# An antibody Fv against a YecR-like lipoprotein

The target is a YecR-like lipoprotein from Alphaproteobacteria, possibly a single domain of it. Its site is a surface of β-strands and adjoining loops.

Target sequence: MRRKSTIFFVLSVGMLAACAQPVSKTPLPVDGSRADGSVVLAFQHNPQIEIPQVDWDAAQRNALSRCNAWGYRNANPFEGVQTTCQAANGYGCLQATTARTYQCTN

Starting antibody Fv: VH: EVTLKESGPALVKPTQTLTLTCTFSGFSLSGLWSVDGWIRQPPGKALEWLANILWDRKKYYNPSLKNRLTISKDTSKNQVVLTMTNMDPVDTATYYCARGGGSRYAVWGQGTMVTVSS VL: DIQMTQSPSSLSASVGDRVTITCLASEDGENSAAWYQQKPGKAPKLLIYASYILQSGVPSRFSGSGSGTDYTLTISSLQPEDFATYYCQQTDDKAKTFGGGTKVEIK

Co-folded model of the target and the binder:
Amino acid sequence: MRRKSTIFFVLSVGMLAACAQPVSKTPLPVDGSRADGSVVLAFQHNPQIEIPQVDWDAAQRNALSRCNAWGYRNANPFEGVQTTCQAANGYGCLQATTARTYQCTN
Amino acid sequence: EVTLKESGPALVKPTQTLTLTCTFSGFSLSGLWSVDGWIRQPPGKALEWLANILWDRKKYYNPSLKNRLTISKDTSKNQVVLTMTNMDPVDTATYYCARGGGSRYAVWGQGTMVTVSS
Amino acid sequence: DIQMTQSPSSLSASVGDRVTITCLASEDGENSAAWYQQKPGKAPKLLIYASYILQSGVPSRFSGSGSGTDYTLTISSLQPEDFATYYCQQTDDKAKTFGGGTKVEIK
């Protein structure tokens, strides 16, 4: 009559560690203090699937553009790059923010 | 890493001038372009911003206290000084110095309590 | 100068609760809010700058959001060490005005 089907379950090993891919990121102005000439540039990424390739030359140009709009001639990074986790799940960070602060100068 | 320490008198009489000194120890890259500020807190009350001095010595003051405040910076001593004239008992507070960029104060001193009474 | 109206002035909550604190700026800014935590007898500690960026070492249960005039601090699951007073600060203007503070107390 009916034959019982034996289902072979192929164990799919998750390749999560092998899944992270290079992604281009350009830091953009997200905050500032016009009065103090301070600009914060940042980008976000998902560390579980993205390896950020950061265009820091474009970041310098973006910071300078903001400083020029405020009447300054130069933009100088004054802190190191900071990366913090904005959201996490059981596997780790889902959304990281990378930021650098620039000081506008003449 | 930089640390900050406030110093000055614990007791001041009404009408006297308060002078507070913030001394910076250590180095950080942010010190080149720092914004240094003074903030006070009366007992049990909110933080009140008093003044900033920028790395280029530009100065900003709390508008309600502007006529009583002077901020200065002595780079050779690693010090920022706040002077507040005509002290009154309502000025009794913990006074903090702090350092950061223009968008935040990342490092704070421990604070110094100043009592104004006869 | 930009004023910050912080609300509520106090709240009671239990461990594990979601807590939300708001600040309203009197004028539109460029996402110019910072948030500080203060425990009794201690100096304030920076939690958030640029409205949403966590300071190094701050746990991800803290989050900030907002733009223009409306800014929020959220603690997604309150922990015992989070019972403290919280202050917002406007940072775009010449005057770096603080909000009135929010005391978070154990229920």

Numbering is sequential along each chain, and binder residues are marked heavy or light. All structures and changes in binding are computed predictions, unconfirmed by measurement.

## The light-chain loops and heavy CDR-H3

Predicted engagement of the target by the light p.Glu30Gly/p.Tyr52Phe variant wanes. Light Phe52 keeps the tyrosine's contact with target Val30 and backbone hydrogen bond to target Gln86, and also reaches target Gln44. Light Gly30 gives up faint contacts with target Asp31, Gly32 and Trp70. This pair alone cannot assign the loss.

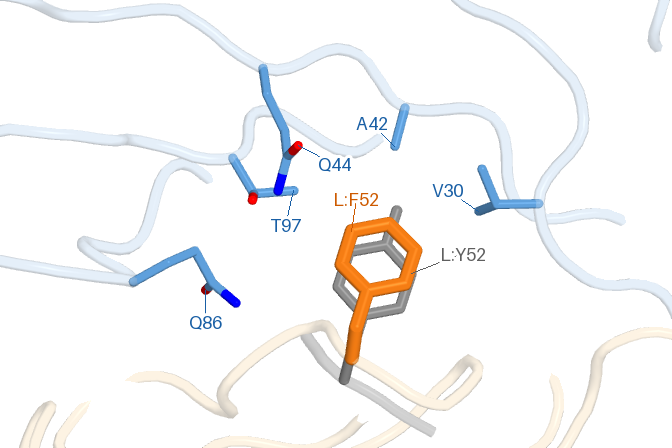
Light p.Tyr52Phe near target Val30, Gln44 and Gln86, with the old side chain gray, the new orange and target residues blue. Throughout, dashed lines are the polar contacts of just the one model drawn; the text follows the consensus of the predictions, so the two can differ.

As a result of heavy p.Gly102His, much predicted affinity is lost. The glycine lies close to target Ser33, Asp36 and Ser38, and the variant cannot be placed reliably. There may be no room for a ring.

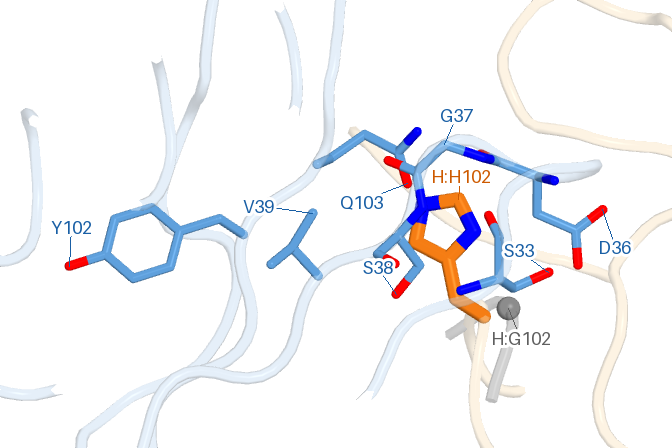
Heavy p.Gly102His, laid onto the earlier pose, near target Ser33, Asp36 and Ser38.

## Around target Asp31 and Asp36

The heavy p.Tyr60Val/light p.Ala50Lys variant's modelled affinity probably sinks far below the running best. Originally, heavy Tyr60 hydrogen-bonds to the backbone of target Ala35, and light Ala50 rests against target Asp31. No dependable pose results, although lysine could in principle pair with that aspartate.

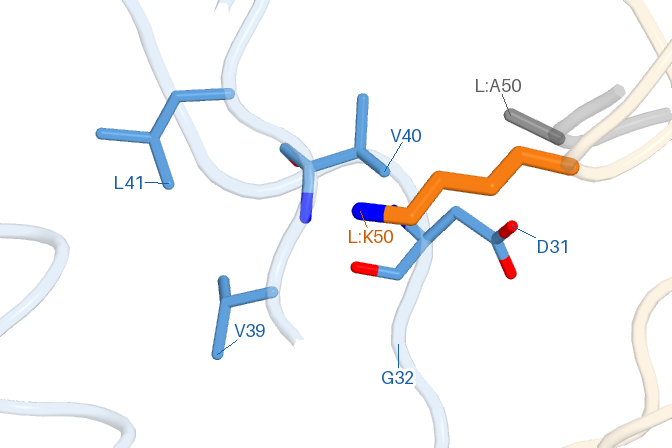
Light p.Ala50Lys, laid onto the earlier pose, near target Asp31 and Val40.

Computed engagement by the heavy p.Leu54Trp/light p.Glu30Gly variant wanes sharply. Heavy Leu54 sits against target Asp36, where tryptophan may be too bulky. However, the new pose is uncertain, and the light-chain glutamate is again removed.

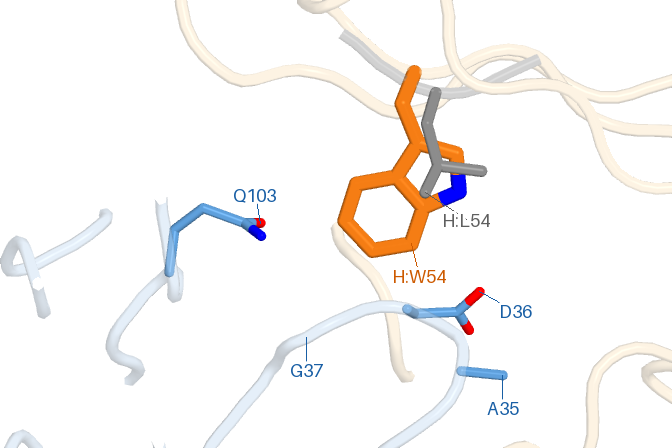
Heavy p.Leu54Trp near target Ala35 and Asp36.

With light p.Ala50Leu alone, much predicted affinity is lost. Alanine's methyl group fits against target Asp31, whereas leucine yields no trustworthy pose, suggesting a tight space.

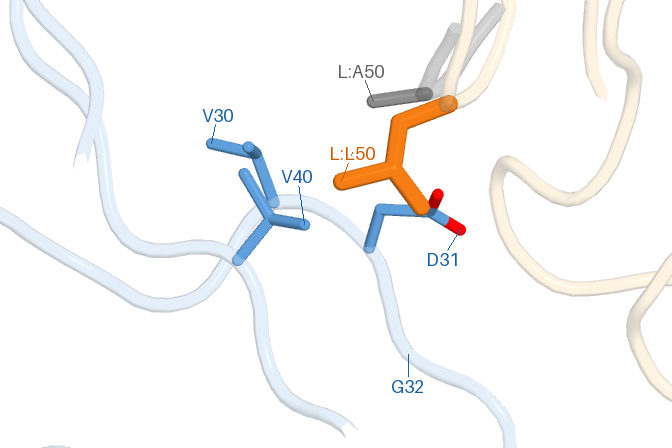
Light p.Ala50Leu, laid onto the earlier pose, near target Val30 and Asp31.

The heavy p.Val35Asn/p.Arg104Trp variant's computed affinity probably falls far below the running best. Heavy Asn35 only grazes target Asp36, which valine presses against. Heavy Trp104 meets target Val40 but forfeits arginine's salt bridge to target Glu79 and hydrogen bond to target Thr101. New contacts elsewhere apparently do not compensate.

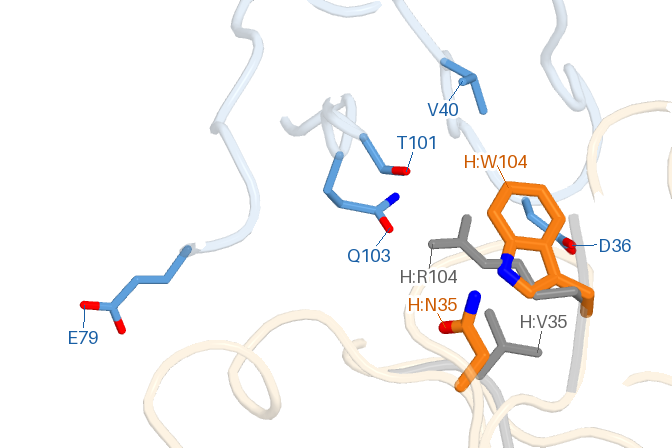
Heavy p.Val35Asn/p.Arg104Trp near target Asp36, Val40, Glu79 and Thr101.

## The strands beneath CDR-L2

Predicted engagement by the light p.Leu54Gln variant wanes. Glutamine still lies against target Thr84, but the backbone hydrogen bond to it disappears. Leucine may help position the main chain.

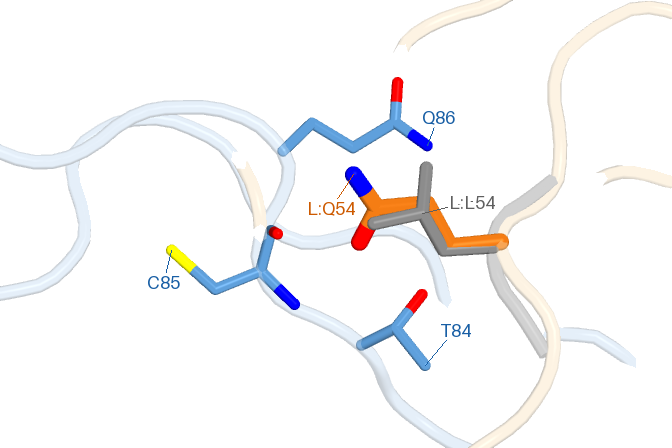
Light p.Leu54Gln near target Thr84, Cys85 and Gln86.

As a result of light p.Glu30Asp/p.Ile53Asp, modelled affinity drops steeply. Light Ile53 covers target Thr97 and Ala99, where burying a carboxylate would plausibly be costly. With no reliable pose and light Glu30 also shortened, the cause remains open.

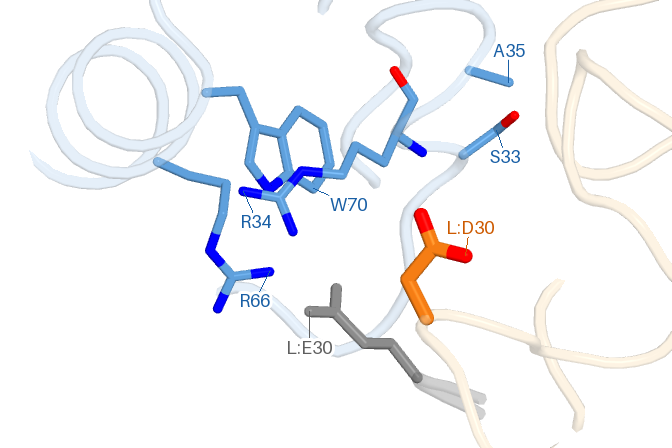
Light p.Glu30Asp, laid onto the earlier pose, near target Arg34, Arg66 and Trp70.

## Target Phe78 and the wider site

The heavy p.Gly101Asn/light p.Asp92Tyr variant's predicted affinity probably rises above the running best. Heavy Asn101 settles against target Phe78, which glycine scarcely reaches. Light Tyr92 replaces glancing contacts with packing against target Gly32 and a backbone hydrogen bond to target Ser33. Either edit may outweigh the lost hydrogen bond between light Tyr49 and target Gln82. Both are carried forward.

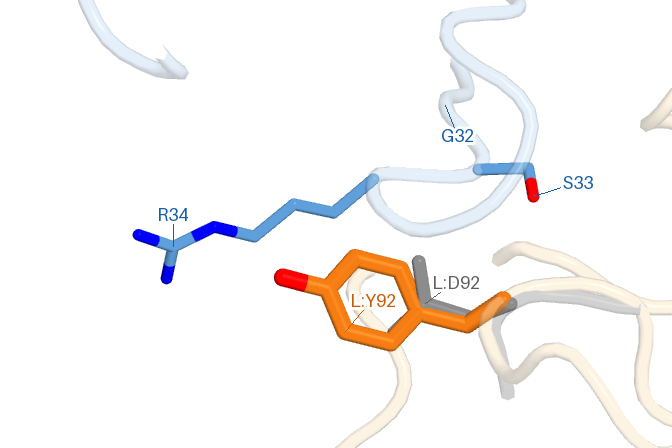
Light p.Asp92Tyr near target Gly32, Ser33 and Arg34.

Modelled engagement by the heavy p.Leu54Lys variant persists about unchanged. Leucine now only brushes target Asp36, while lysine hydrogen-bonds to its backbone. Light Ser32 loses its bond to target Asp31, perhaps offsetting this. Leucine stays.

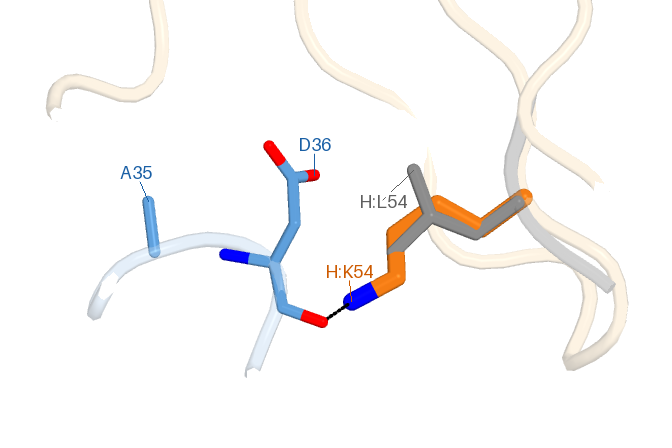
Heavy p.Leu54Lys near target Ala35 and Asp36.

With light p.Ser56Tyr, predicted affinity is neither clearly gained nor lost. Both side chains merely skim target Gln82 and Thr84, so the ring seems to add little. Serine stays.

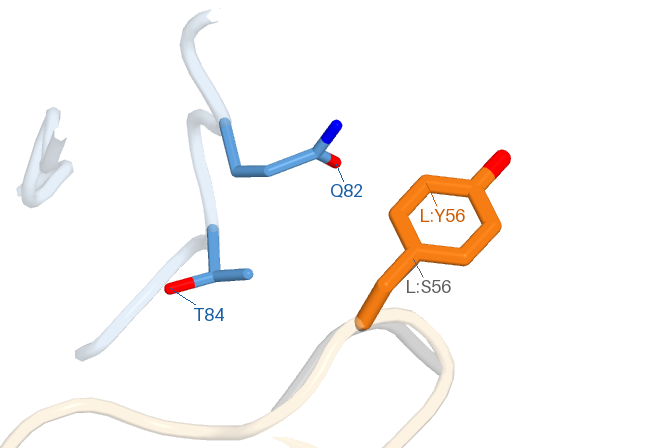
Light p.Ser56Tyr near target Gln82 and Thr84.

The light p.Ala50Asn variant's computed affinity probably sinks far below the running best. Alanine's fit against target Asp31 gives way to an unresolved pose. Since polar asparagine and nonpolar leucine both fare badly, size is the likelier constraint.

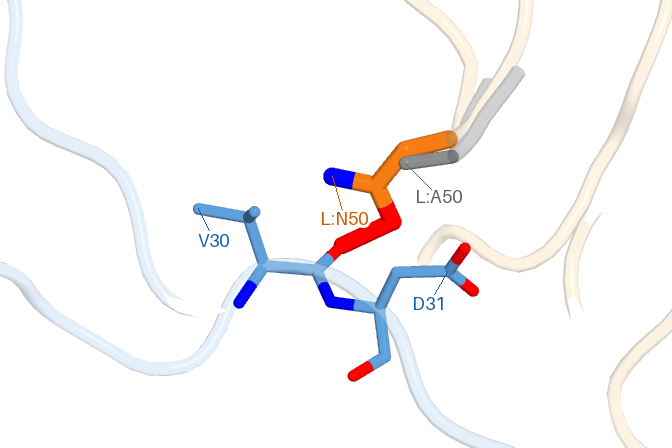
Light p.Ala50Asn near target Val30 and Asp31.

Predicted engagement by the heavy p.Asn101Pro variant intensifies. Proline keeps the contact with target Phe78 and adds target Thr101. Its nonpolar ring suits an aromatic neighbour and may also steady CDR-H3. The edit is carried forward.

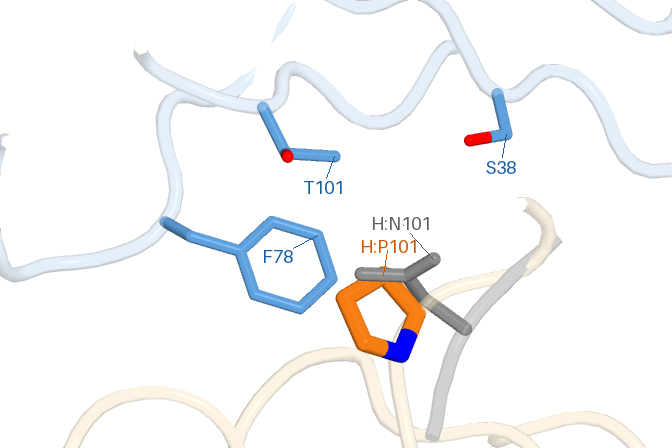
Heavy p.Asn101Pro near target Phe78 and Thr101.

## Along target Val30 to Ala35

As a result of light p.Tyr52Phe, computed affinity is essentially neither gained nor lost. Contact with target Val30 and the backbone bond to target Gln86 both survive, so the hydroxyl seems dispensable. This points to light p.Glu30Gly as the first variant's liability, although the background differs. Tyrosine stays.

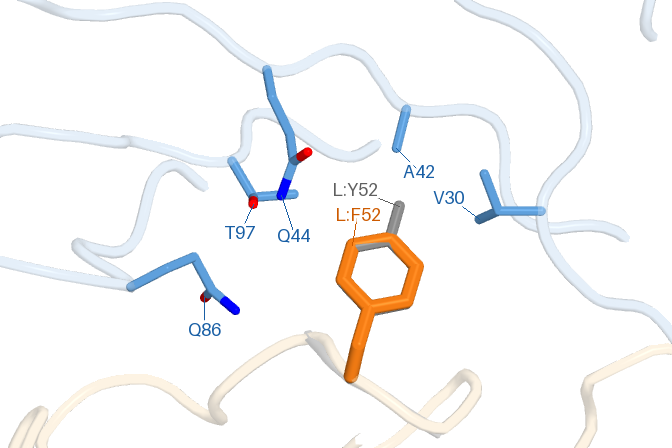
Light p.Tyr52Phe near target Val30 and Gln86.

The light p.Ser32Gln/p.Lys96Arg variant's modelled affinity probably falls far below the running best. Light Gln32 retains serine's hydrogen bond to the backbone of target Gly32 and adds packing there and at target Asp31. Light Arg96 preserves the salt bridge to target Asp36. These contacts do not explain the loss.

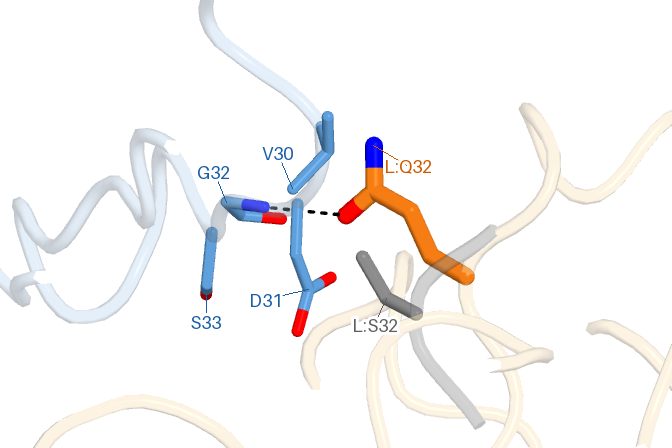
Light p.Ser32Gln near target Asp31 and Gly32.

Predicted engagement by the heavy p.Ser103Asn/light p.Ile53Pro variant wanes sharply. Heavy Asn103 trades faint contacts for a hydrogen bond to the backbone of target Gly32 and packing against target Ser33. Light Pro53 meets target Gln86 instead of target Thr97. Light Leu54 loses a backbone bond to target Gln86, and heavy Tyr60 its packing against target Ala35. Proline may distort CDR-L2, but neither edit is tested alone.

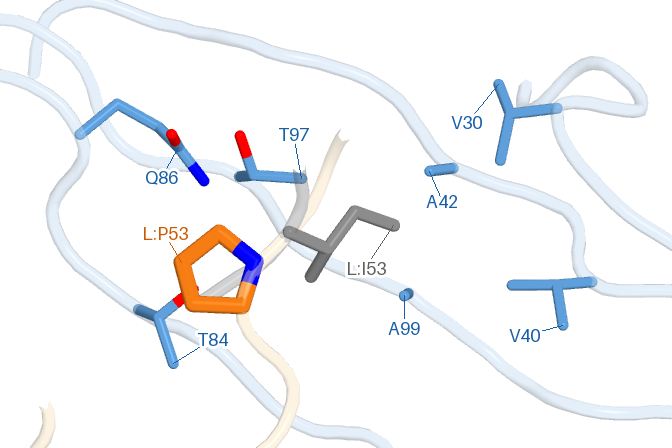
Light p.Ile53Pro near target Gln86, Thr97 and Ala99.

As a result of light p.Ser51Arg/p.Tyr92Thr, predicted affinity is gained. Where serine makes no lasting contact, light Arg51 forms a salt bridge with target Asp31 and hydrogen-bonds to the backbone of target Val30. Light Thr92 keeps the backbone bond to target Ser33. Heavy Ser103 gains a bond to target Ser38, while light Ser32 and light Lys94 lose contacts. The charge pair is a plausible but unisolated cause, and both edits are carried forward.

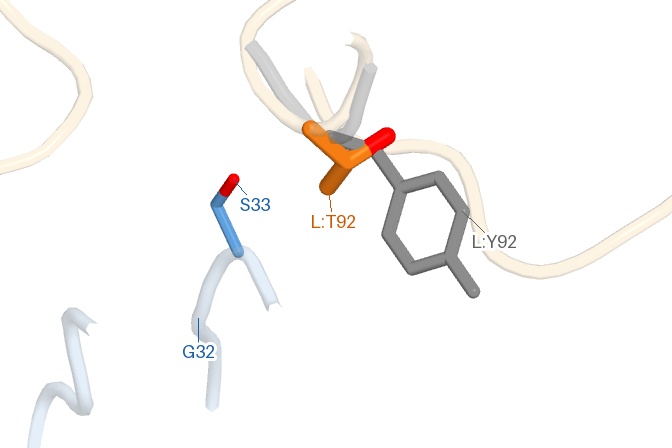
Light p.Tyr92Thr near target Gly32 and Ser33.

The heavy p.Tyr60Pro/light p.Lys94Pro variant's computed affinity probably sinks below the running best. Light Pro94 sits more firmly against target Ala35 than lysine does, but heavy Pro60 loses tyrosine's packing and hydrogen bond there. Heavy Leu54 also stops pressing on target Asp36. The losses appear to dominate.

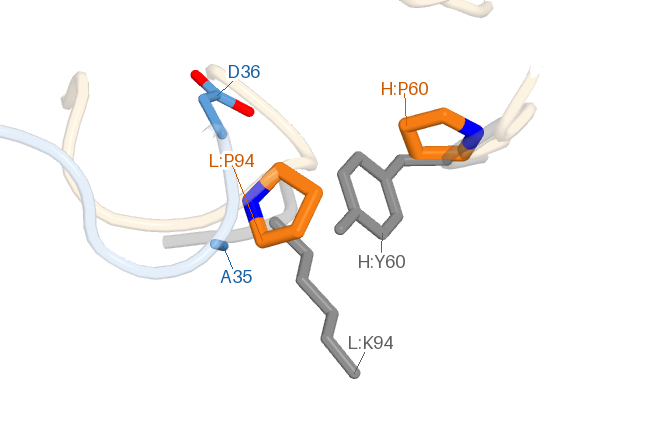
Heavy p.Tyr60Pro/light p.Lys94Pro near target Ala35 and Asp36.

## The whole interface

The best design of the series carries heavy p.Gly101Pro and light p.Ser51Arg/p.Asp92Thr, and is predicted to bind far better than the start.

Its sequence: VH: EVTLKESGPALVKPTQTLTLTCTFSGFSLSGLWSVDGWIRQPPGKALEWLANILWDRKKYYNPSLKNRLTISKDTSKNQVVLTMTNMDPVDTATYYCARGPGSRYAVWGQGTMVTVSS VL: DIQMTQSPSSLSASVGDRVTITCLASEDGENSAAWYQQKPGKAPKLLIYARYILQSGVPSRFSGSGSGTDYTLTISSLQPEDFATYYCQQTTDKAKTFGGGTKVEIK

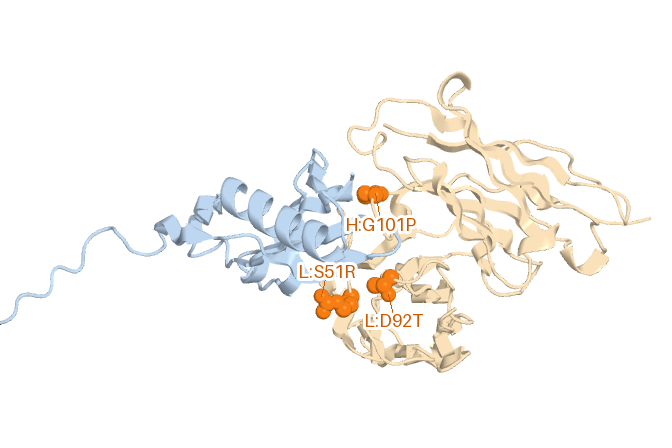
The final complex, with the target pale blue, the binder pale orange and side chains that differ from the start as orange spheres.

The predictions favor rings around target Phe78, Gln103 and Thr105, supplied by heavy Trp33, Trp55 and Pro101. They favor positive partners for the acidic residues: light Arg51 for target Asp31 and light Lys96 for target Asp36. Heavy Tyr60, Ser103 and Arg104 supply hydrogen bonds, and light Ile53 gives nonpolar cover to target Thr97. Light Leu54 and Thr92 bond through their backbones, though the side chain still matters at light 54, where leucine outranks glutamine.

The predictions also favor keeping light Ala50 and heavy Gly102 small, and added bulk there is the clearest thing to avoid. Less certainly, because the edits come in pairs, they disfavor replacing light Glu30, light Ile53, heavy Tyr60 or heavy Arg104.